The surface that the binder covers on Stage III sporulation protein AH from Paraclostridium is a patch of strands and neighbouring loops, where acidic side chains lie among aromatic and other nonpolar ones. The binder is a helical miniprotein of 71 residues that meets this patch with its second and third helices.

The target, possibly one domain of the full protein: MFHIEIGNVEGRGYKEFIDLVTSLSDKFLLVERNDMRSSDNLINVLKKLESSLIEMKEQSEWPSAMLTESTAKVYYYKIDDNSKNVLKEEVDSLFSWEQPELPEDLCFINGDESWISTSSHEGYCDIISEDDYIIDSILRIEGVEKRFF

The starting binder: SSGPLTEGDREFLALAERVFRKIAVEGELSEEEAQEAMLRFYELYKESKNQGIKLLYFIIKRAIRAFLPAQ

Modelled complex:
Amino acid sequence: MFHIEIGNVEGRGYKEFIDLVTSLSDKFLLVERNDMRSSDNLINVLKKLESSLIEMKEQSEWPSAMLTESTAKVYYYKIDDNSKNVLKEEVDSLFSWEQPELPEDLCFINGDESWISTSSHEGYCDIISEDDYIIDSILRIEGVEKRFF
Amino acid sequence: SSGPLTEGDREFLALAERVFRKIAVEGELSEEEAQEAMLRFYELYKESKNQGIKLLYFIIKRAIRAFLPAQ
């Protein structure tokens, strides 16, 4: 089992990152915190993702964070042509998934494991994988930088 | 408002105490030690139903991140 932390991924590297990680994941999630404002653009992006929605749950916790005094809407999405296109075209960087302008904290799930967990406000992305080849493939993507392990 | 601590919760607390001591008292936590600890905290966090353990998981991750660049 390997754990690395990476920083922001931008531009062409971001699109390559999305292509790789969606090919290895069953679904992804995005978060709308109830204690923060949601812009018109955030609402519009949720509408674009609606056809790919598996479920929305009211939760106080997701892979990247826990709230002690509030809850959030956690949206779980299947990976299909629509959802991949939204992930690649609505932003040009991993940490752009940040409220109020966009849904927060993009995370990728395979089976029961959230193997990629992003905290956009804090500026980090945790990657946990059994496969060293996958870790190395991510680290070779343009603009991906390992933080400290 | 936490229930009784499970064996896994107690292991989490013991590991957290050791890591906080390495950071705050000894001033030394290697990259390898941090990585091993992060993985073990994750495994124990996933199985825990104790809200305090879950909150501590996010707190200790922040502490490790803040410490490592300073080394």

All structures and binding effects here are predicted by computation, not measured. Each mutant is built on the best design so far, called the reference, and compared with it. Mutations are always in the binder, and the residues they touch belong to the target.

Does the binder attach better after Lys46→His and Phe58→Leu? In the starting design, Lys46 on helix 2 forms a salt bridge with Glu113, and Phe58 on helix 3 lies against the target loop from Pro63 to Met66. No, it is predicted to attach far less well, and the start remains the reference. No reliable binding position emerges. Histidine is shorter than lysine and mostly uncharged, and leucine covers less surface than phenylalanine, so either could be responsible.

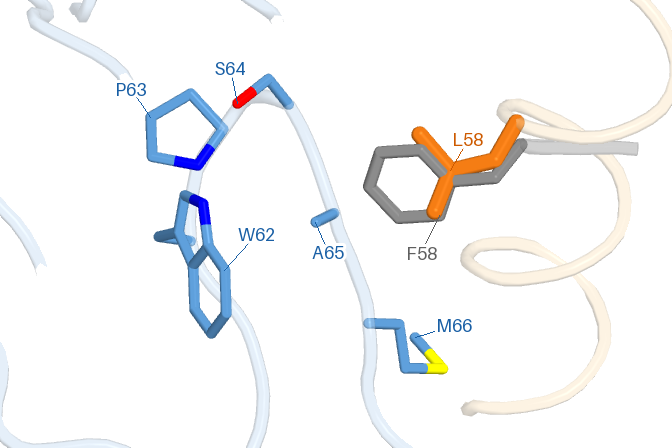
Phe58→Leu beside target residues Trp62 to Met66, with the old side chain gray, the new one orange and the target's residues blue. The close-ups each come from a single predicted structure, whose polar contacts are dashed; the text counts only contacts that most of the models share.

Are Lys46→Glu, Leu55→His and Arg62→Ile expected to enhance or reduce affinity? Lys46 pairs with Glu113, while on helix 3 Leu55 touches Thr68 and Arg62 pairs with Glu122. They are expected to reduce it greatly and are dropped. His55 reaches Met66 and Thr68, but both salt bridges vanish, as does the hydrogen bond from binder Tyr42 to Glu113. Removing two positive charges and adding a negative one probably suits this acidic surface poorly.

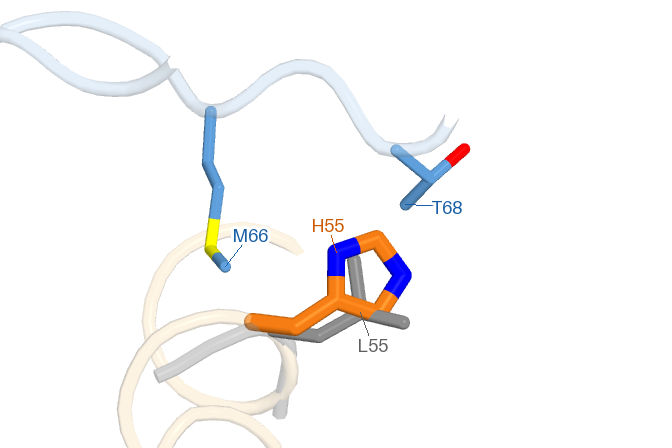
Leu55→His with target Met66 and Thr68.

If we introduce Gln35→Gly, Gln51→Asn and Lys54→Arg, does binding go down? Gln35 on helix 2 hydrogen-bonds to the His3 backbone and touches Phe149. On helix 3, Gln51 and Lys54 rest on Met66, and Lys54 also pairs with Glu61. No, predicted binding holds steady, and the reference stays. Gly35 loses the hydrogen bond, but Asn51 still meets Met66 and Arg54 keeps the salt bridge. Extra packing elsewhere may offset the loss.

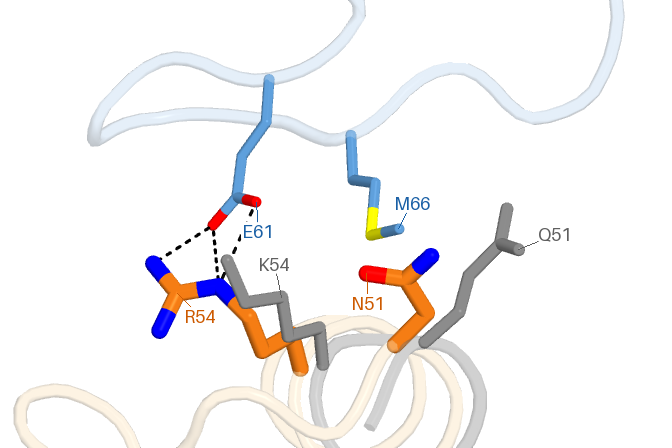
Lys54→Arg and Gln51→Asn with target Glu61 and Met66.

Is it true that Tyr42→Ile, Lys46→Gln and Leu68→Val would impair recognition? Tyr42 on helix 2 touches Ile128 and, like Lys46, engages Glu113, while Leu68 on helix 3 sits against Phe148 and Phe149. True, modelled recognition is severely impaired, and the mutant is set aside. It cannot be placed on the target with confidence. Plausibly, weakening both links to Glu113 while shortening a nonpolar contact removes too much at once.

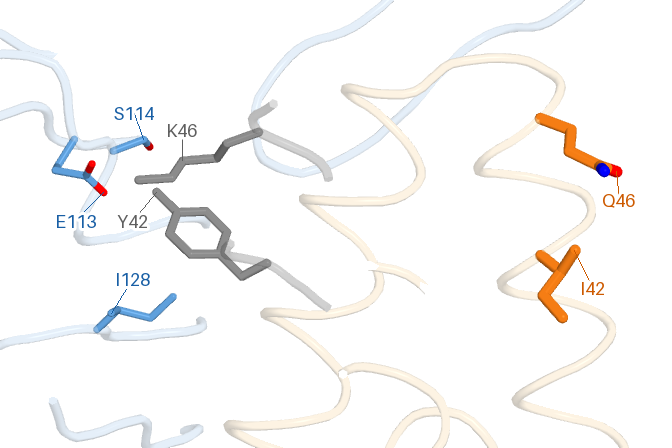
Tyr42→Ile and Lys46→Gln laid onto the reference pose, near target Glu113, Ser114 and Ile128.

Do Gln35→Ser, Phe58→Met and Arg65→Val make the binder attach better? Gln35 meets His3 and Phe149, and Phe58 covers Pro63 to Met66. Arg65 on helix 3 bridges Glu5 and Asp126, hydrogen-bonds to Tyr124 and touches Phe148. No, computed attachment is far weaker, so the reference stands. Ser35 retains only Phe149, Met58 only Ser64 and Ala65, and Val65 makes no polar contacts. Binder Tyr45 also lets go of Glu61. Lost charge pairing and thinner loop coverage probably both contribute.

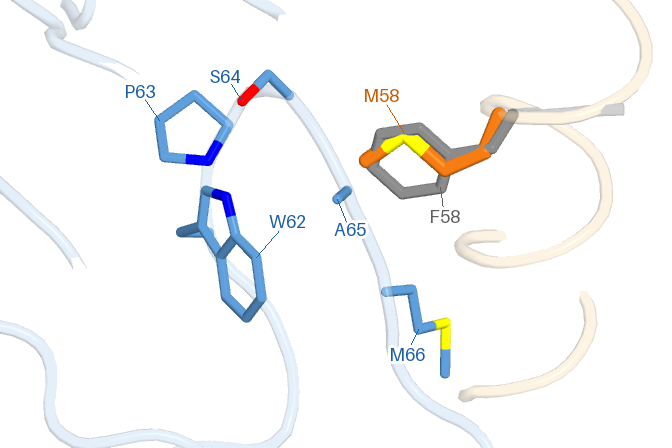
Phe58→Met with target residues Trp62 to Met66.

Should we expect Tyr42→Leu and Lys54→Arg to enhance affinity or reduce it? Tyr42 hydrogen-bonds to Glu113 and touches Ile128, while Lys54 contacts Glu61 and Met66. The pair is expected to enhance it, and this mutant becomes the reference. Leu42 only grazes Ile128, and Arg54 keeps the salt bridge to Glu61. Arginine's broad charged group may pair more favourably with that glutamate, but the contacts do not explain the gain, and neither mutation can take the credit alone.

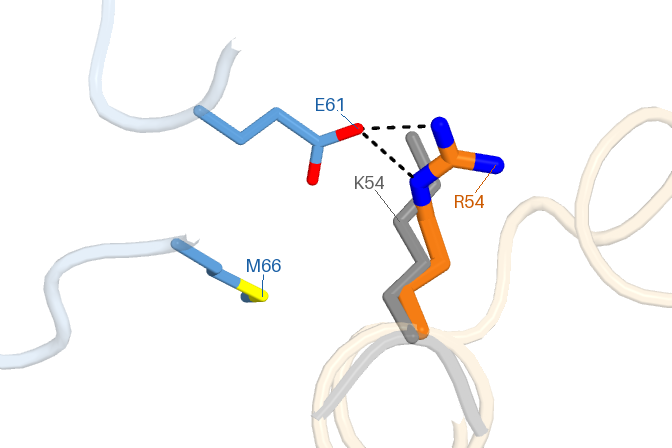
Lys54→Arg with target Glu61 and Met66.

Does binding fall if we make Gln35→Arg, Lys61→Leu and Pro69→Glu? Gln35 meets the His3 backbone and Phe149. On helix 3, Lys61 pairs with Asp126 and Pro69 lightly brushes Arg147 and Phe148. No, predicted binding is about the same, and the mutations are not kept. Glu69 gains a salt bridge to Arg147, Leu61 loses the one to Asp126, and Arg35 lies against His3 and Phe149 without the hydrogen bond. Gains and losses may cancel.

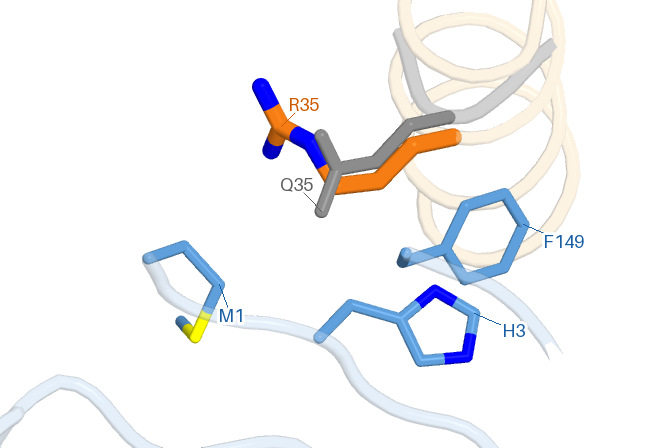
Gln35→Arg with target Met1, His3 and Phe149.

Would Tyr45→Lys, Gln51→Asn and Pro69→Glu impair recognition? Tyr45 on helix 2 hydrogen-bonds to Glu61, Gln51 now just skims Met66, and Pro69 makes slight contact with Arg147 and Phe148. They would not: recognition is predicted to improve, and all three join the reference. Lys45 forms a salt bridge with Glu61, Asn51 settles against Met66, and Glu69 pairs with Arg147 while touching Phe148. A backbone hydrogen bond from binder Gln71 to Arg147 is lost. Matching charges at two separate sites, with Lys61 still in place, is a likely reason for the gain.

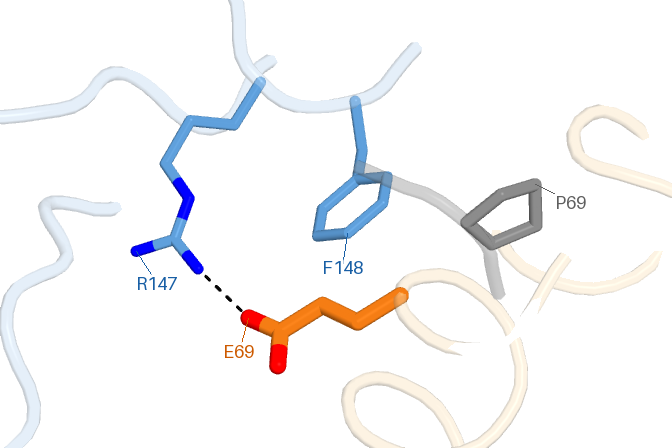
Pro69→Glu with target Arg147 and Phe148.

Is attachment better with Met38→Glu, Arg62→Met and Arg65→Leu? Met38 on helix 2 rests on His3 and Phe149, Arg62 pairs with Glu122, and Arg65 pairs with Glu5 and Asp126. No, modelled attachment is far poorer, and the reference is unchanged. There is no dependable bound structure to inspect. The mutant removes two positive partners of target acids and puts a charge against an aromatic ring, all plausibly costly.

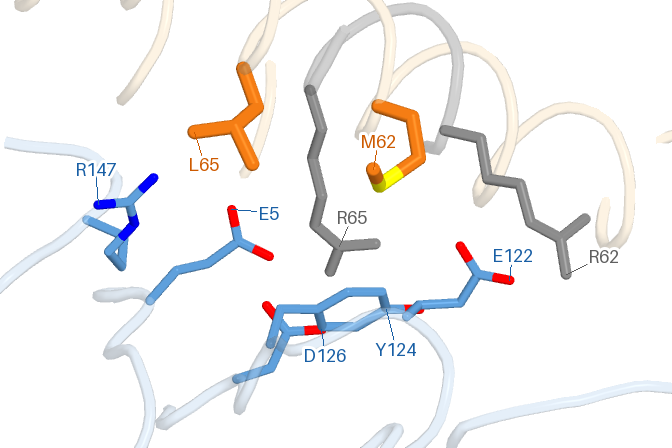
Arg65→Leu and Arg62→Met with target Glu5, Glu122, Tyr124 and Asp126.

Is Arg62→Asn with Arg65→Lys likely to enhance or reduce affinity? Between them, these arginines engage Glu122, Glu5, Asp126 and Tyr124. The pair is expected to reduce it and is discarded. Lys65 preserves the salt bridges and packing of Arg65, whereas Asn62 loses Glu122 and scarcely reaches Tyr124. That suggests the missing charge at position 62 matters, although binder Met38 and Leu39 also lose some packing and lysine may be an imperfect substitute.

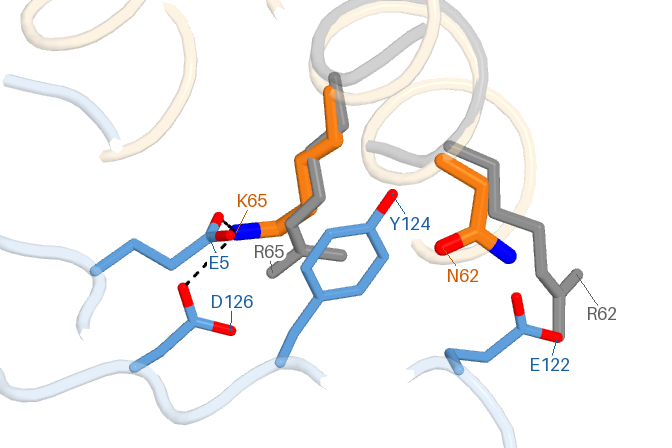
Arg65→Lys and Arg62→Asn with target Glu5, Glu122, Tyr124 and Asp126.

If we introduce Lys45→Tyr and Arg54→Lys, does binding go down? Both restore starting residues at positions that now form salt bridges with Glu61. Yes, predicted binding drops sharply, so Lys45 and Arg54 stay. No trustworthy pose is found. The double pairing with Glu61 may be important here, but the starting binder docks with Tyr45 and Lys54, so their effect seems to depend on the rest of the sequence.

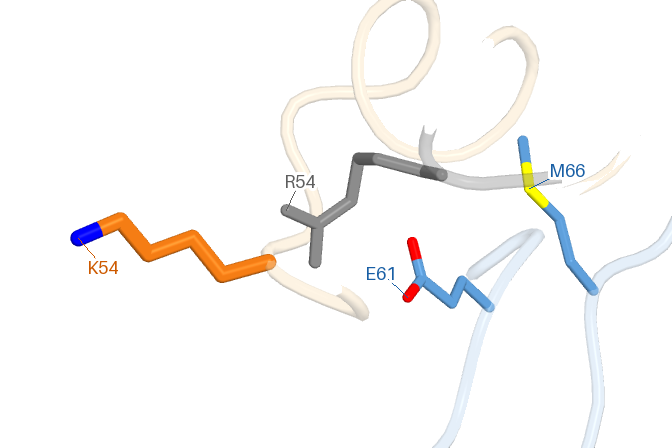
Arg54→Lys laid onto the reference pose, near target Glu61 and Met66.

Is it true that Gln35→Leu, Phe58→Arg and Leu68→Ile would impair recognition? Gln35 meets His3 and Phe149, Phe58 covers Glu61 and Pro63 to Met66, and Leu68 touches Phe148 and Phe149. True, computed recognition is much worse, and none is adopted. The binder's placement becomes uncertain. A flexible, charged arginine may be a poor replacement for a flat ring against the loop, though the other mutations could share the blame.

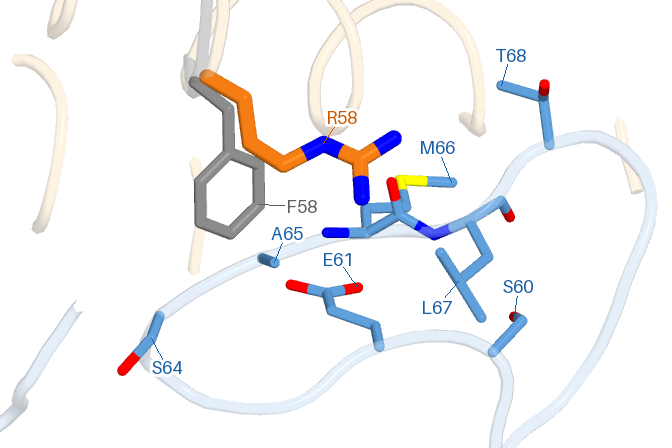
Phe58→Arg laid onto the reference pose, near target Glu61, Ser64, Ala65 and Met66.

Does the binder hold on better after Glu31→Asp, Leu39→Gln and Arg54→Phe? On helix 2, Glu31 hydrogen-bonds to the Phe149 backbone and Leu39 nestles against Met1, His3 and Ile128. Arg54 pairs with Glu61. No, it is predicted to hold far less well, and the reference remains. Asp31 has no lasting contact, and Gln39 only brushes Met1 and His3. Phe54 lies against Glu61 and Met66, but Glu61 loses its salt bridges to both positions 45 and 54. Lost charge pairing and nonpolar packing probably add up.

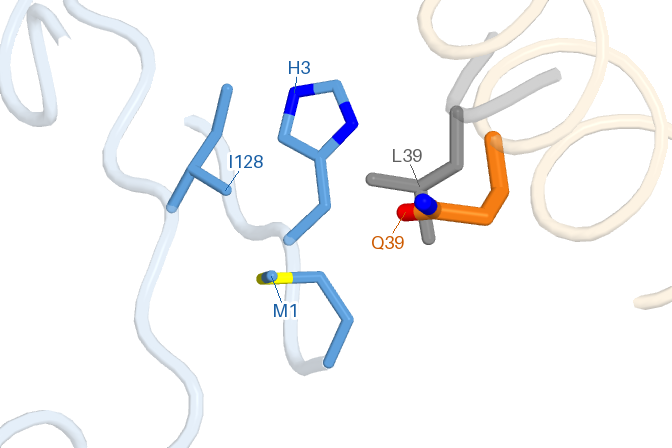
Leu39→Gln with target Met1, His3 and Ile128.

Would Ser2→Asn, Gln35→Gly and Leu42→Tyr enhance affinity or reduce it? Ser2 sits in a loop without stable target contact, Gln35 meets His3 and Phe149, and Leu42 grazes Ile128. They are expected to do neither and are not carried forward. Gly35 gives up the hydrogen bond to His3, while Tyr42 regains one to Glu113 and rests on Ile128. The two may balance, or each may matter little.

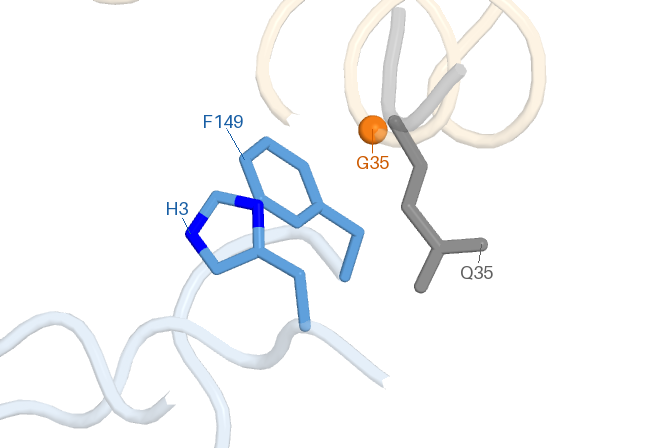
Gln35→Gly with target His3 and Phe149.

Does binding drop with Ser1→Met, Gln35→Ser and Leu42→Phe? Ser1 at the binder's tip has no regular partner, Gln35 bonds to the His3 backbone and touches Phe149, and Leu42 skims Ile128. Yes, predicted binding drops, and the reference is retained. Ser35 touches Phe149 and Phe42 touches Ile128, but neither hydrogen-bonds to the target. Binder Glu31 also loses its bond to Phe149, and Leu39 leaves Ile128. Unlike tyrosine, phenylalanine has no hydroxyl for Glu113, which may leave these losses uncompensated.

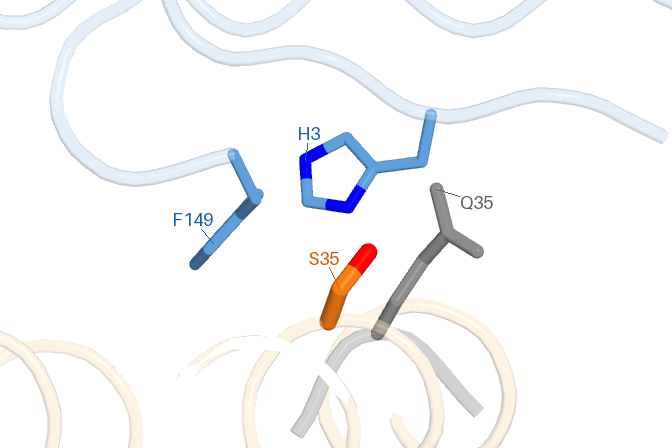
Gln35→Ser with target His3 and Phe149.

Would recognition suffer from Met38→Leu and Ala66→Arg? Met38 lies against His3 and Phe149, while Ala66 on helix 3 makes no persistent target contact. No, modelled recognition stays steady, and so the reference is kept. Leu38 touches the same two residues and Arg66 finds no partner, suggesting that another nonpolar side chain of similar size can serve at position 38.

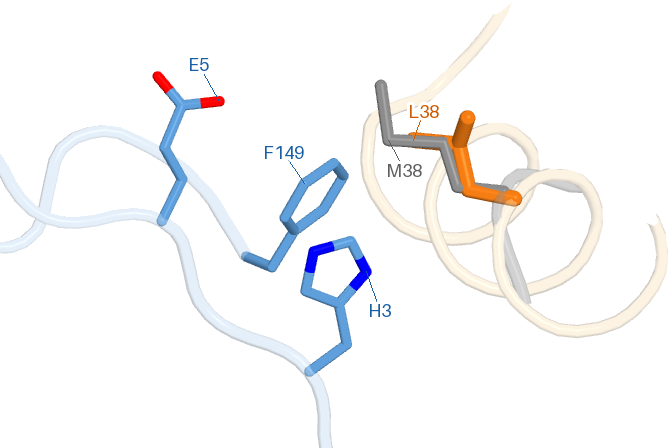
Met38→Leu with target His3, Glu5 and Phe149.

The best design overall carries Tyr42→Leu, Tyr45→Lys, Gln51→Asn, Lys54→Arg and Pro69→Glu. It is predicted to bind far better than the start, with a confidently modelled interface.

Its sequence: SSGPLTEGDREFLALAERVFRKIAVEGELSEEEAQEAMLRFLELKKESKNNGIRLLYFIIKRAIRAFLEAQ

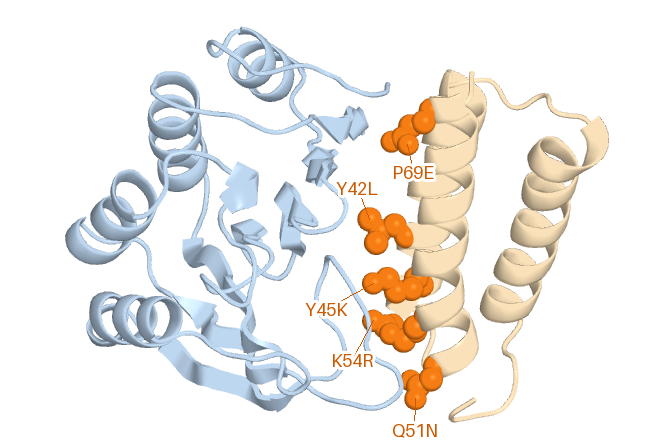
The final complex, with the target pale blue, the binder pale orange and the side chains that differ from the start as orange spheres.

The predictions favor a binder that answers this target's acids with long, positive side chains: Lys45 and Arg54 for Glu61, Lys46 for Glu113, Arg62 for Glu122, and Arg65 for Glu5 and Asp126, with Lys61 also reaching Asp126. The target's Arg147 invites the opposite charge, supplied by Glu69. For packing, they favor an aromatic ring at binder position 58 against the Pro63 to Met66 loop, and nonpolar side chains at 38, 39 and 68 against His3, Ile128 and the terminal phenylalanines. Positions 35 and 42 appear to allow some variety.

Because the mutations come in groups, these individual roles are inferences. Still, every mutant that replaces Lys46, Phe58, Arg62 or Arg65 is predicted to bind less well. The predictions therefore favor keeping those four, and avoiding both the loss of positive charge around target Glu61 and polar replacements for binder Met38 or Leu39.